# Editing a minibinder against a Nocardia SRPBCC family protein

The target, an SRPBCC family protein from Nocardia: MGSASVTIANGCRRMRWVRRTSGGLPAAQGEVWALVSDLARYGEWLPWHDRWLRELPKPLLPGRCAVQQVTVFGSIHTIEWTITELAPPSDLRLATLGQHGLLLSFTTQVRPIDDGRSAVTLEVQLDGPMLNRVGTFAIESVVADEFEKALSQLDKLVSGSC

The starting minibinder, 72 residues long: MAIKPLIKEAKEVLEKIKKSDDPDDRDIIAMTIIVHRSAYNRLAAKNPPTEEEVKEFEEVIKELYEEWKKRQ

Co-folded model of the target and the binder:
Amino acid sequence: MGSASVTIANGCRRMRWVRRTSGGLPAAQGEVWALVSDLARYGEWLPWHDRWLRELPKPLLPGRCAVQQVTVFGSIHTIEWTITELAPPSDLRLATLGQHGLLLSFTTQVRPIDDGRSAVTLEVQLDGPMLNRVGTFAIESVVADEFEKALSQLDKLVSGSC
Amino acid sequence: MAIKPLIKEAKEVLEKIKKSDDPDDRDIIAMTIIVHRSAYNRLAAKNPPTEEEVKEFEEVIKELYEEWKKRQ
Repeated sequence: MGSASVTIANGCRRMRWVRRTSGGLPAAQGEVWALVSDLARYGEWLPWHDRWLRELPKPLLPGRCAVQQVTVFGSIHTIEWTITELAPPSDLRLATLGQHGLLLSFTTQVRPIDDGRSAVTLEVQLDGPMLNRVGTFAIESVVADEFEKALSQLDKLVSGSC
Repeated sequence: MAIKPLIKEAKEVLEKIKKSDDPDDRDIIAMTIIVHRSAYNRLAAKNPPTEEEVKEFEEVIKELYEEWKKRQ
């Protein structure tokens, strides 16, 4: 469910929008974490992911960068990510750092439900003046659909791997 | 159902565009058209819109496109 808030920064109105979606998977936390934290595997479950444009960092560490090509809103875009949080086996956050007035983060969290099941939470955060101009309902509709598809693909991957 | 809120938002954006003097208006209009068409296609696939909703949505998009052309 998405939410929006408005703040004032440098005399300009900015809007922060957050969408978070959770789903249960029939796999243990470590198994799910190994899948969702492997950036090279994004193409298997993130429907907006096209490819990585540069070699992925080895090892993954906070502060290191990755460049992603995505298709969203019917168009190809390039995102320059910095890893801003990596806490195995539970939290990975990618964020753009102050580029072009738009701040974007993508967070994947894995939490155990019980011995054989885990909850995955996908979160996107957008912060910038453009959101007020374009409209968050339309953005929400697209992102919600993409996140539902992503969780469905993860379910298939962990169910098929048994 | 879900199409009406999308149409309402597109109309609100259109009204703001008509009153804006922001130098980025052309890019914002283009992005608005793209994003709302993408949302429309996804929502319509799930819940087919009425003929009136289709017509209303396309009219708002047409007006946005006319505003985009004005900012050549």

The site lay mostly along a helical stretch of the target. It ran from the positively charged Arg133, through a largely hydrophobic patch of Val134, Phe137, Ala138, Ile139 and Val142, to the acidic Asp145 and Glu146. A target loop contributed Phe73. The binder faced this surface with its first two helices.

Every structure and binding effect described here was computed, and none was measured. Each design was compared with the reference, the best design up to that point, and its edits were kept only if it became the new reference. All edits were to the binder, and residues numbered above 72 always belong to the target.

## D25V + I34F + H36Y

On the binder's second helix, Asp25 formed a salt bridge with the target's Arg133, Ile34 leaned on Phe73, and His36 touched Ala138. In the prediction, these edits seemed to diminish affinity sharply. No reliable bound arrangement emerged. Valine cannot form the salt bridge, and the larger rings may have crowded the interface.

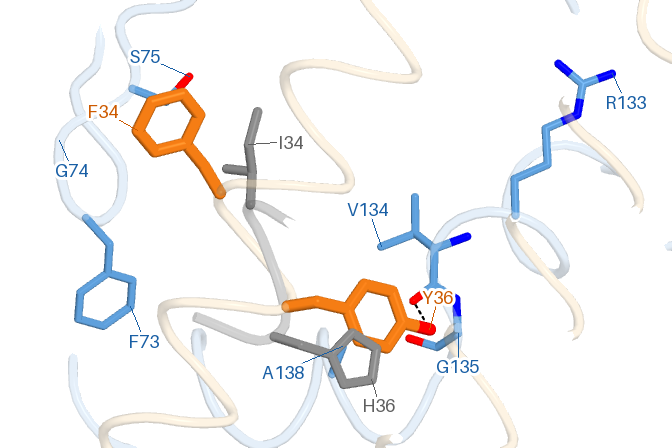
I34F and H36Y near the target's Phe73 and Ala138, with old side chains gray, new ones orange and target residues blue. Only one of the repeated predictions is pictured each time, with dashes for its possible hydrogen bonds; the text counts only contacts that most of the models share.

## E9M + T32M

Glu9, on the binder's first helix, hydrogen-bonded to the backbone of Thr136, Phe137 and Ala138, while Thr32 grazed Arg133 and Val134. Introducing both methionines was predicted to lower binding greatly, and the binder's placement became uncertain. Glu9 probably capped the exposed backbone NH groups at the start of a target helix, a job that suits a carboxylate far better than methionine.

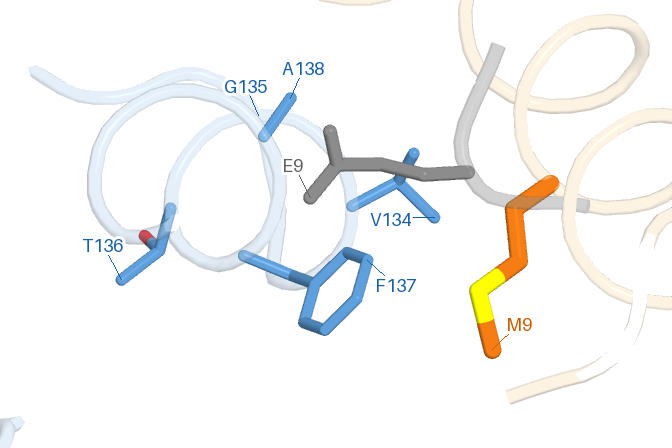
E9M beside the target's Thr136, Phe137 and Ala138.

## I17E + V35S + L43F

Val35 nestled among the target's Phe73, Val134, Ala138 and Ile139. Leu43 rested on Ser141, and Ile17 just reached Arg133. These edits, when placed in the reference, shifted modelled binding very unfavorably and left no dependable complex. A small, polar serine would likely fill Val35's hydrophobic niche poorly, though the other edits may share the blame.

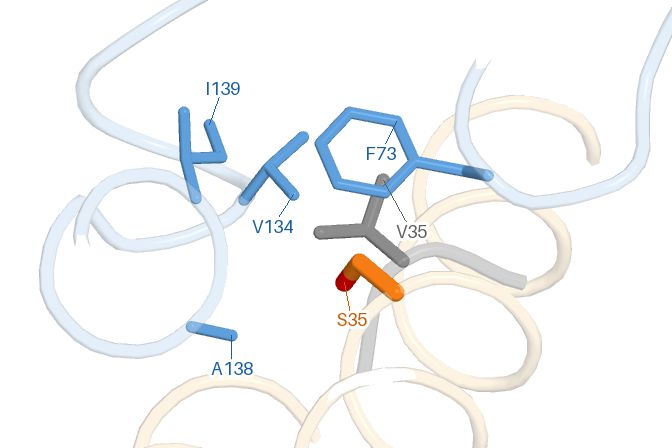
V35S among the target's Phe73, Val134, Ala138 and Ile139.

## I28Y + V35M

Ile28 lay against the target's Met130 and Arg133, and Val35 occupied its niche. With this pair, predicted binding went far down. Tyr28 kept the same partners, while Met35 lost Ala138 and the binder's Val13 gained Val134. The niche may suit compact valine better than a longer chain, even a hydrophobic one.

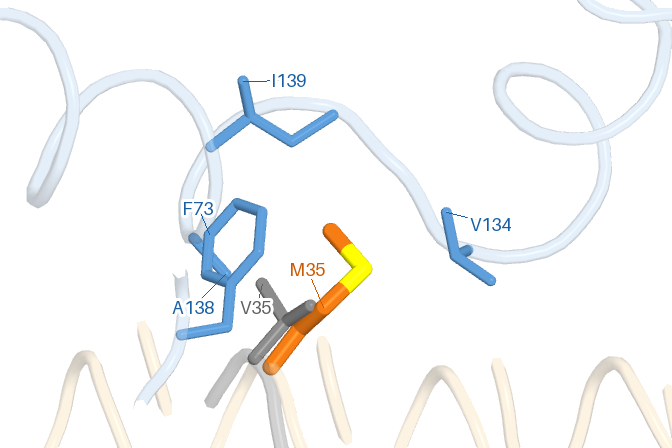
V35M with the target's Phe73, Val134, Ala138 and Ile139.

## A2G + L6N + K46Y

Ala2 brushed the target's Phe137, Leu6 covered Phe137 and Ala138, and Lys46 paired with Asp145. Against the target, this variant was predicted to perform worse than the reference. Gly2 made no lasting contact, Asn6 lost Ala138, and Tyr46 replaced the salt bridge with a hydrogen bond. Leu43 picked up Phe137, apparently too little to offset the lost hydrophobic cover and charge pairing.

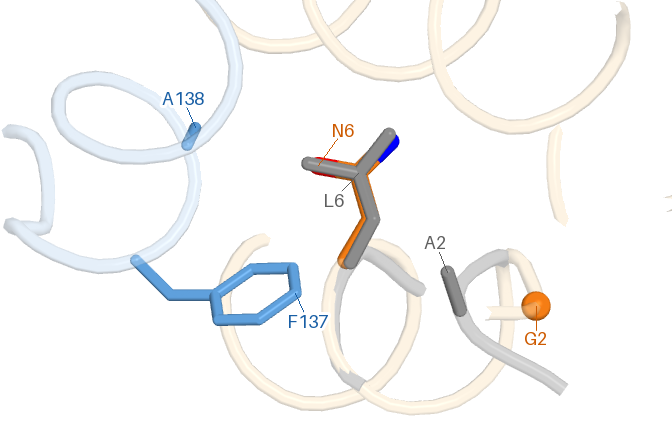
L6N and A2G near the target's Phe137 and Ala138.

## A2K + S38P + R42K

Ala2 skimmed the target's Phe137 and Ser38 met Phe73, while Arg42 lay on Val142 and bridged to both Asp145 and Glu146. Of the two designs, the reference was by far the better predicted binder. Lys42 held Asp145 but not Glu146, and the binder's Val13, Ile34 and Val35 each lost a contact. Proline may have distorted the helix, and lysine lacks arginine's broad head for spanning two acids.

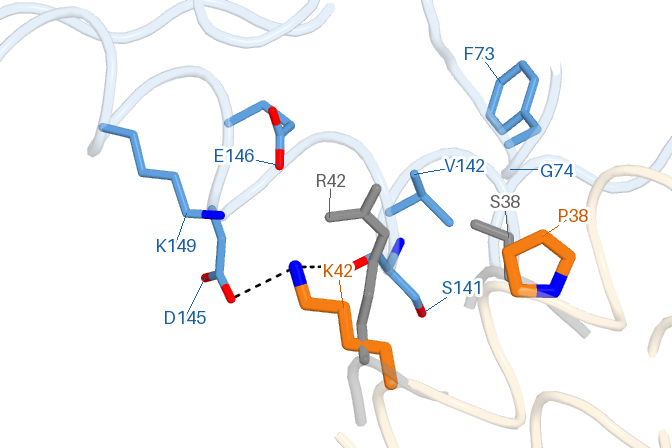
R42K and S38P with the target's Phe73, Val142, Asp145 and Glu146.

## E9T + D25W + H36E

Glu9 held the target's backbone, Asp25 paired with Arg133, and His36 met Ala138. The edits seemed to diminish computed affinity severely, with no convincing docked position. Threonine is probably too short to replace Glu9, and tryptophan offers Arg133 no opposite charge.

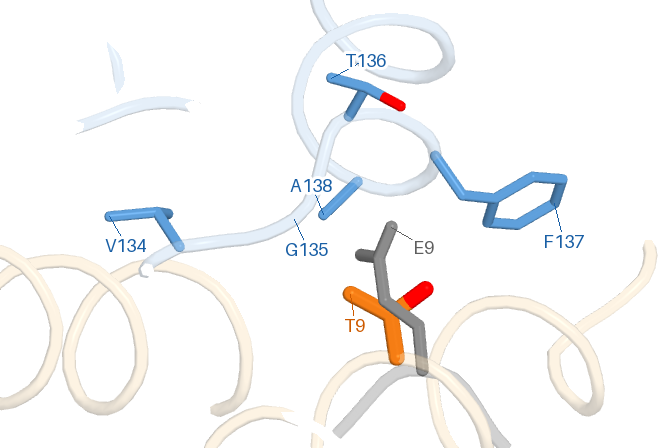
E9T, laid onto the reference's pose, beside the target's Thr136, Phe137 and Ala138.

## P5R + I28L

Pro5 sat against the target's Phe137, and Ile28 against Met130 and Arg133. Introducing this pair was predicted to raise binding, and the design became the reference.

Arg5 still lay on Phe137, while Leu28 kept Arg133 and traded Met130 for Val134. Elsewhere, the binder's Lys46 gained a salt bridge to Glu148, and Val13 eased away from Arg133. Both new residues generally favor helices, and leucine's shape may fit this patch better, but neither edit was tested alone.

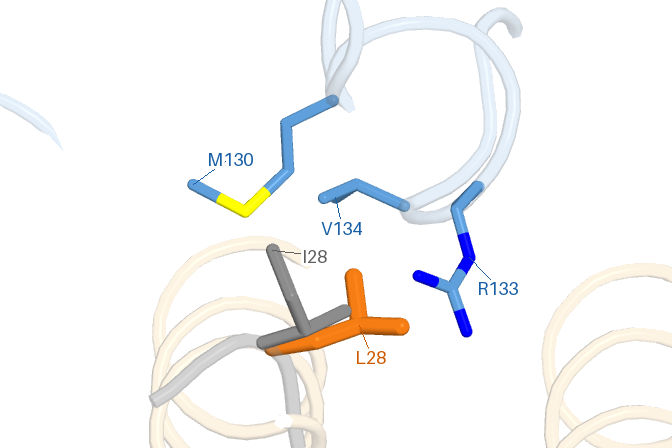
I28L beside the target's Met130, Arg133 and Val134.

## R5P + E9P + S38L

Arg5 touched the target's Phe137, Glu9 bonded to the nearby backbone, and Ser38 met Phe73. Placed in the new reference, these edits shifted predicted binding steeply downward. The complex could not be modelled with confidence. Proline at position 9 removes the carboxylate and probably disrupts the first helix too.

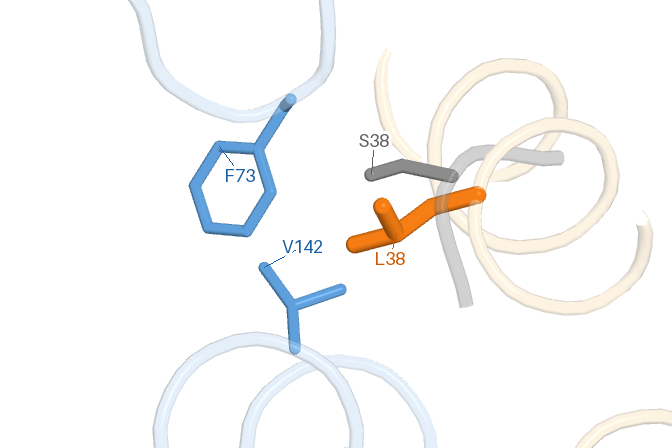
S38L, laid onto the reference's pose, near the target's Phe73 and Val142.

## E9D + D25A + L28V

Glu9 gripped the target's backbone, Asp25 paired with Arg133, and Leu28 covered Arg133 and Val134. Here, computed binding went down. Asp9 only grazed Phe137, suggesting that the same charge on a shorter chain cannot reach the backbone. Ala25 lost its salt bridge, although the binder's Asp22 took up Arg133. Val28 exchanged Val134 for Met130, and Leu43 left Ser141.

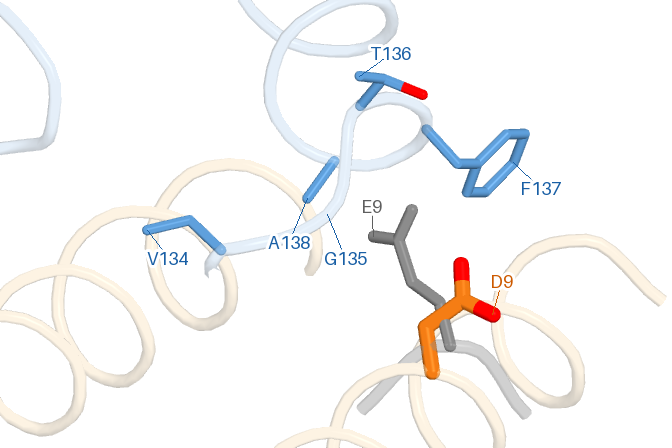
E9D beside the target's Thr136, Phe137 and Ala138.

## T32I + L43S

Thr32 lightly touched the target's Arg133 and Val134, and Leu43 rested on Ser141. The variant's modelled binding was worse than the reference's. Ile32 settled against Val134, but Ser43 had no stable partner and Lys46 lost Glu148. Losses at that end of the second helix may have outweighed the added packing.

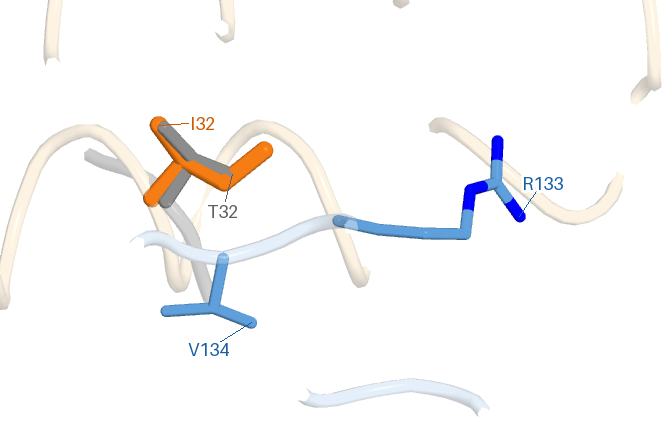
T32I next to the target's Arg133 and Val134.

## S38L + L43Q

Ser38 contacted the target's Phe73, and Leu43 its Ser141. Between reference and variant, the reference was expected to bind much better. Leu38 left Phe73 and scarcely reached Val142, while Gln43 made no consistent contact. Arg42 lost packing against Glu146, and Lys46 its bridge to Glu148. Position 38 may have little room for bulk, while position 43 may prefer an aliphatic chain.

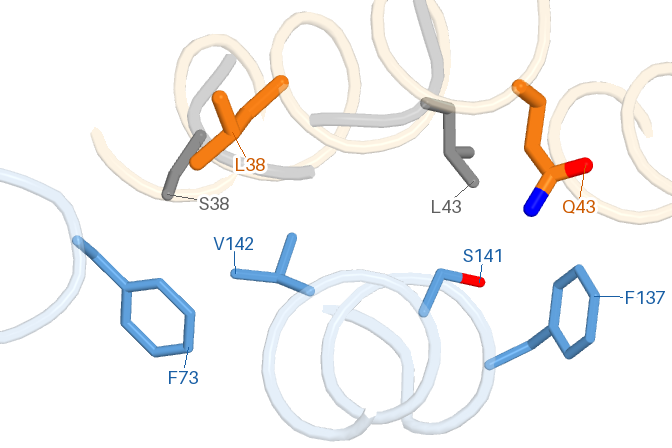
S38L and L43Q with the target's Phe73, Ser141 and Val142.

## L6E + E9F + D25G

Leu6 covered the target's Phe137 and Ala138, Glu9 bonded to their backbone, and Asp25 held Arg133. This combination seemed to cut predicted affinity drastically, and no trustworthy binding geometry remained. A plausible reading is that it put charge on a hydrophobic patch while removing two polar anchors.

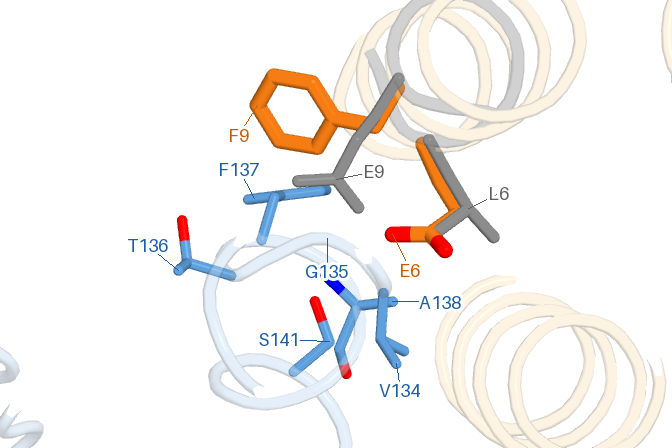
E9F and L6E, laid onto the reference's pose, near the target's Thr136, Phe137 and Ala138.

## I34S + A39L

Ile34 leaned on the target's Phe73, and Ala39 faced Ala138. Introducing these edits was expected to lower binding greatly. Ser34 hydrogen-bonded to the backbone of Phe73, and Leu39 reached Phe137, Ala138, Ser141 and Val142, but the binder's Leu6 lost both its partners. Leucine probably acted as a wedge where alanine had let the helices sit close.

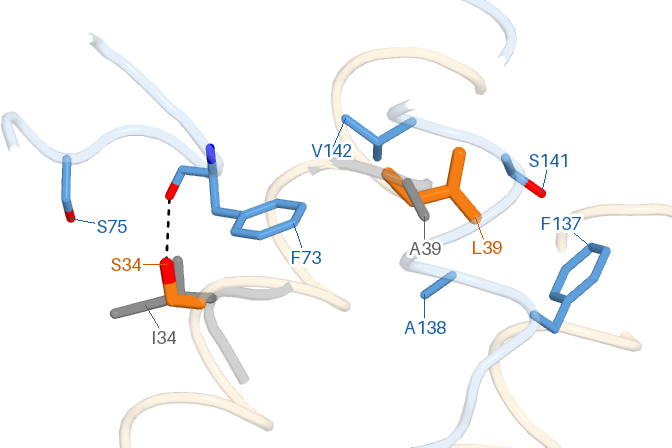
A39L and I34S with the target's Phe73, Phe137, Ala138, Ser141 and Val142.

## E9R + A39H + L43D

Glu9 engaged the target's backbone, Ala39 its Ala138, and Leu43 its Ser141. In the reference, these edits moved computed binding in a strongly unfavorable direction, leaving the binder without a clear placement. Arginine's side chain cannot accept hydrogen bonds from the backbone, histidine may be too large for position 39, and Asp43 may repel the target's acids.

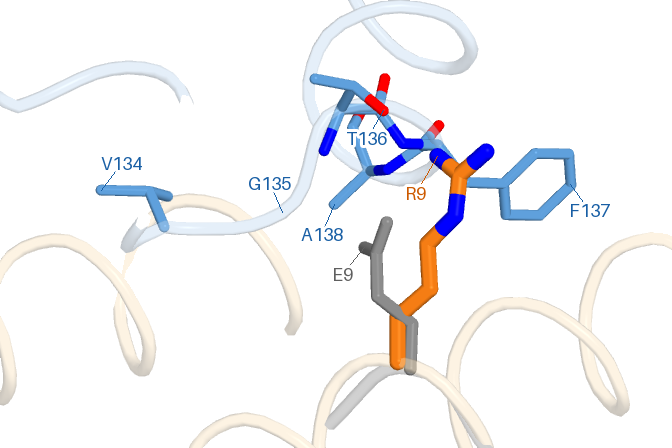
E9R, laid onto the reference's pose, beside the target's Thr136, Phe137 and Ala138.

## M31N + V35F + S38L

Met31 lay on the target's Val134, Val35 filled its niche, and Ser38 touched Phe73. Predicted binding fell a long way. Asn31 disengaged, and Phe35 only skimmed Ala138, Ile139 and Val142. Leu38 kept Phe73, but Ile34 and Leu43 lost their contacts. The ring at position 35 was probably too big to seat.

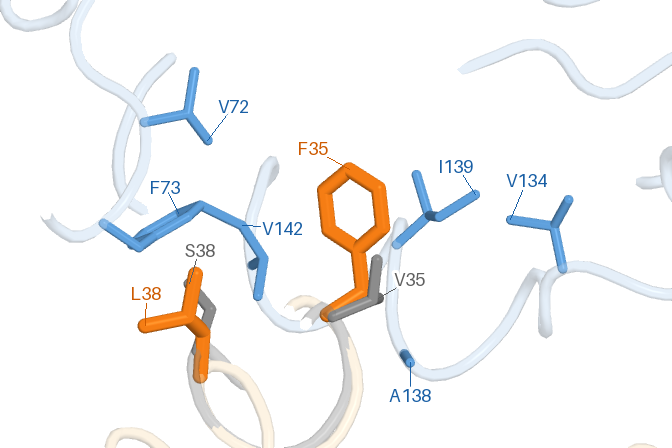
V35F and S38L near the target's Phe73, Ala138, Ile139 and Val142.

## T32W + I34W + V35W

Thr32 brushed the target's Arg133 and Val134, while Ile34 and Val35 shared Phe73. In the model, this variant performed far worse against the target than the reference. The binder shifted, with Trp32 on the target's Val134 and Gly135, Trp34 on its Val72 and Ser75, and Trp35 on its Leu126 and Ile139. Arg42 lost packing against Val142 and Glu146. The large rings apparently found new partners at the expense of the overall fit.

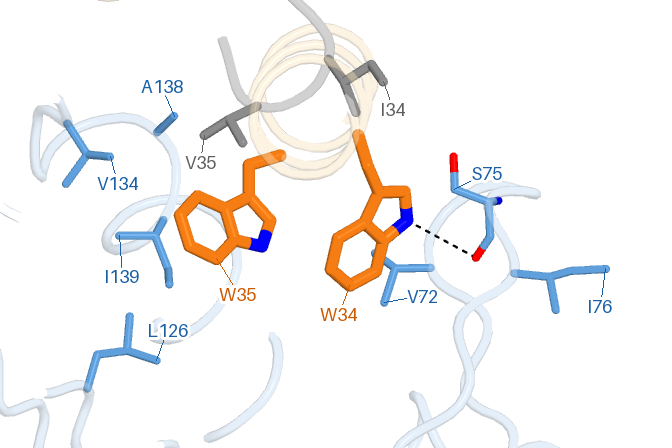
V35W and I34W with the target's Val72, Ser75, Leu126 and Ile139.

## V13L + D24N + I34G

Val13 only grazed the target's Arg133, Val134 and Gly135, Asp24 had no regular partner, and Ile34 leaned on Phe73. Of the two designs, the variant was the better predicted binder, and it became the reference.

Leu13 now lay against Arg133, Asn24 stayed out of contact, and Gly34 lightly touched Phe73 and Gly74. The binder's Thr32 and Ser38 gained hydrogen bonds to the backbone of Arg133 and Gly74, respectively. Removing the side chain at position 34 may have let the target's loop approach while leucine added reach, though the separate contributions are unknown.

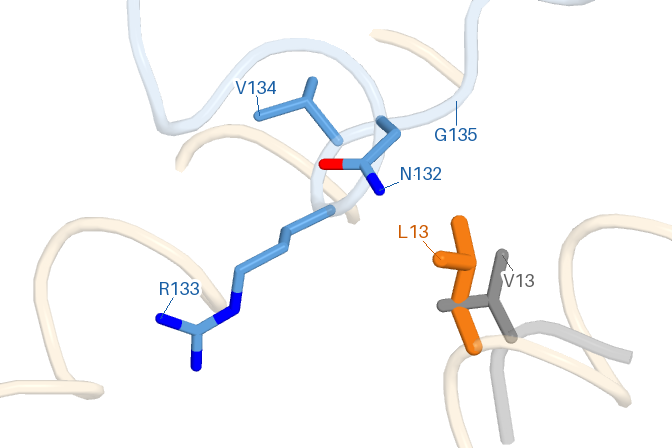
V13L near the target's Arg133, Val134 and Gly135.

## L6Y + M31F

Leu6 covered the target's Phe137 and Ala138, and Met31 now touched both Phe73 and Val134. The pair seemed to diminish modelled affinity greatly, and no well-defined complex resulted. With no contacts to inspect, the cause is uncertain, but rigid rings may not fit where the more pliable chains did.

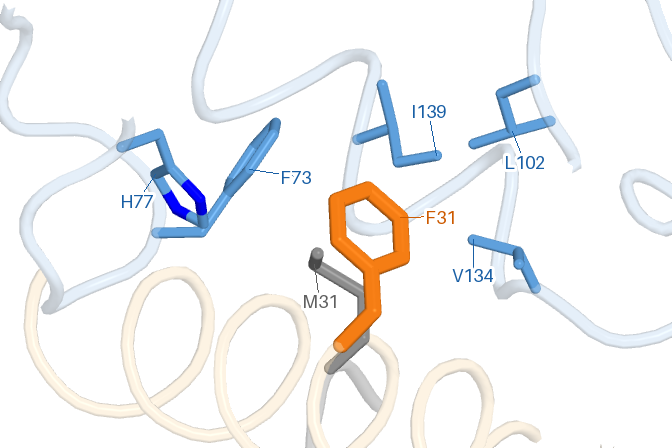
M31F among the target's Phe73, His77, Val134 and Ile139.

## The resulting design

The best design carried P5R + V13L + D24N + I28L + I34G: MAIKRLIKEAKELLEKIKKSDDPNDRDLIAMTIGVHRSAYNRLAAKNPPTEEEVKEFEEVIKELYEEWKKRQ

It was predicted to bind far better than the starting design, with a confidently modelled interface.

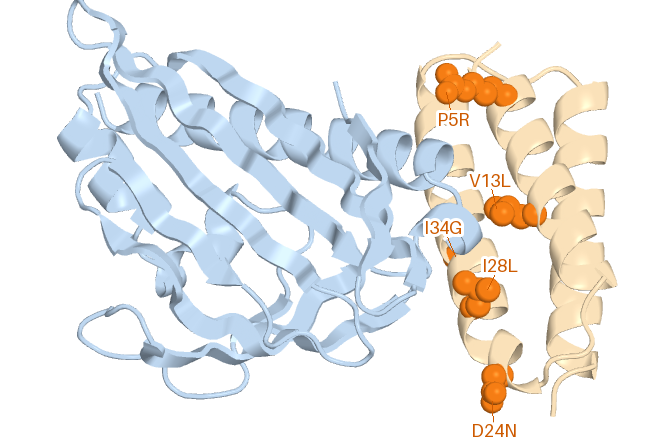
The final complex, with the target pale blue, the binder pale orange and side chains that differ from the start as orange spheres.

## What this target wants

Because edits always came in groups, preferences at single positions are inferences. On the binder's first helix, the predictions favor glutamate at position 9, long enough to hydrogen-bond to the target's backbone from Thr136 to Ala138. Every design that replaced it fared worse. They also favor leucine at 6 over Phe137 and Ala138, with arginine at 5 on Phe137 and leucine at 13 on Arg133.

On the second helix, they favor moderately sized hydrophobic side chains: Leu28 against Arg133, Met31 against Phe73 and Val134, Val35 in the central niche, and Leu43 on Ser141. Small residues suit the close approaches, with Gly34 and Ser38 beside the Phe73 loop, Ala39 opposite Ala138, and Thr32 at the backbone of Arg133. Complementary charges belong at the ends, with Asp25 facing Arg133, Arg42 facing Asp145 and Glu146, and Lys46 facing Asp145.

The predictions argue against mid-helix prolines, new aromatic rings in the interface, extra bulk at positions 35, 38 and 39, and polar replacements at 6, 31, 35 and 43. They favor a close overall fit above extra contacts for any one side chain.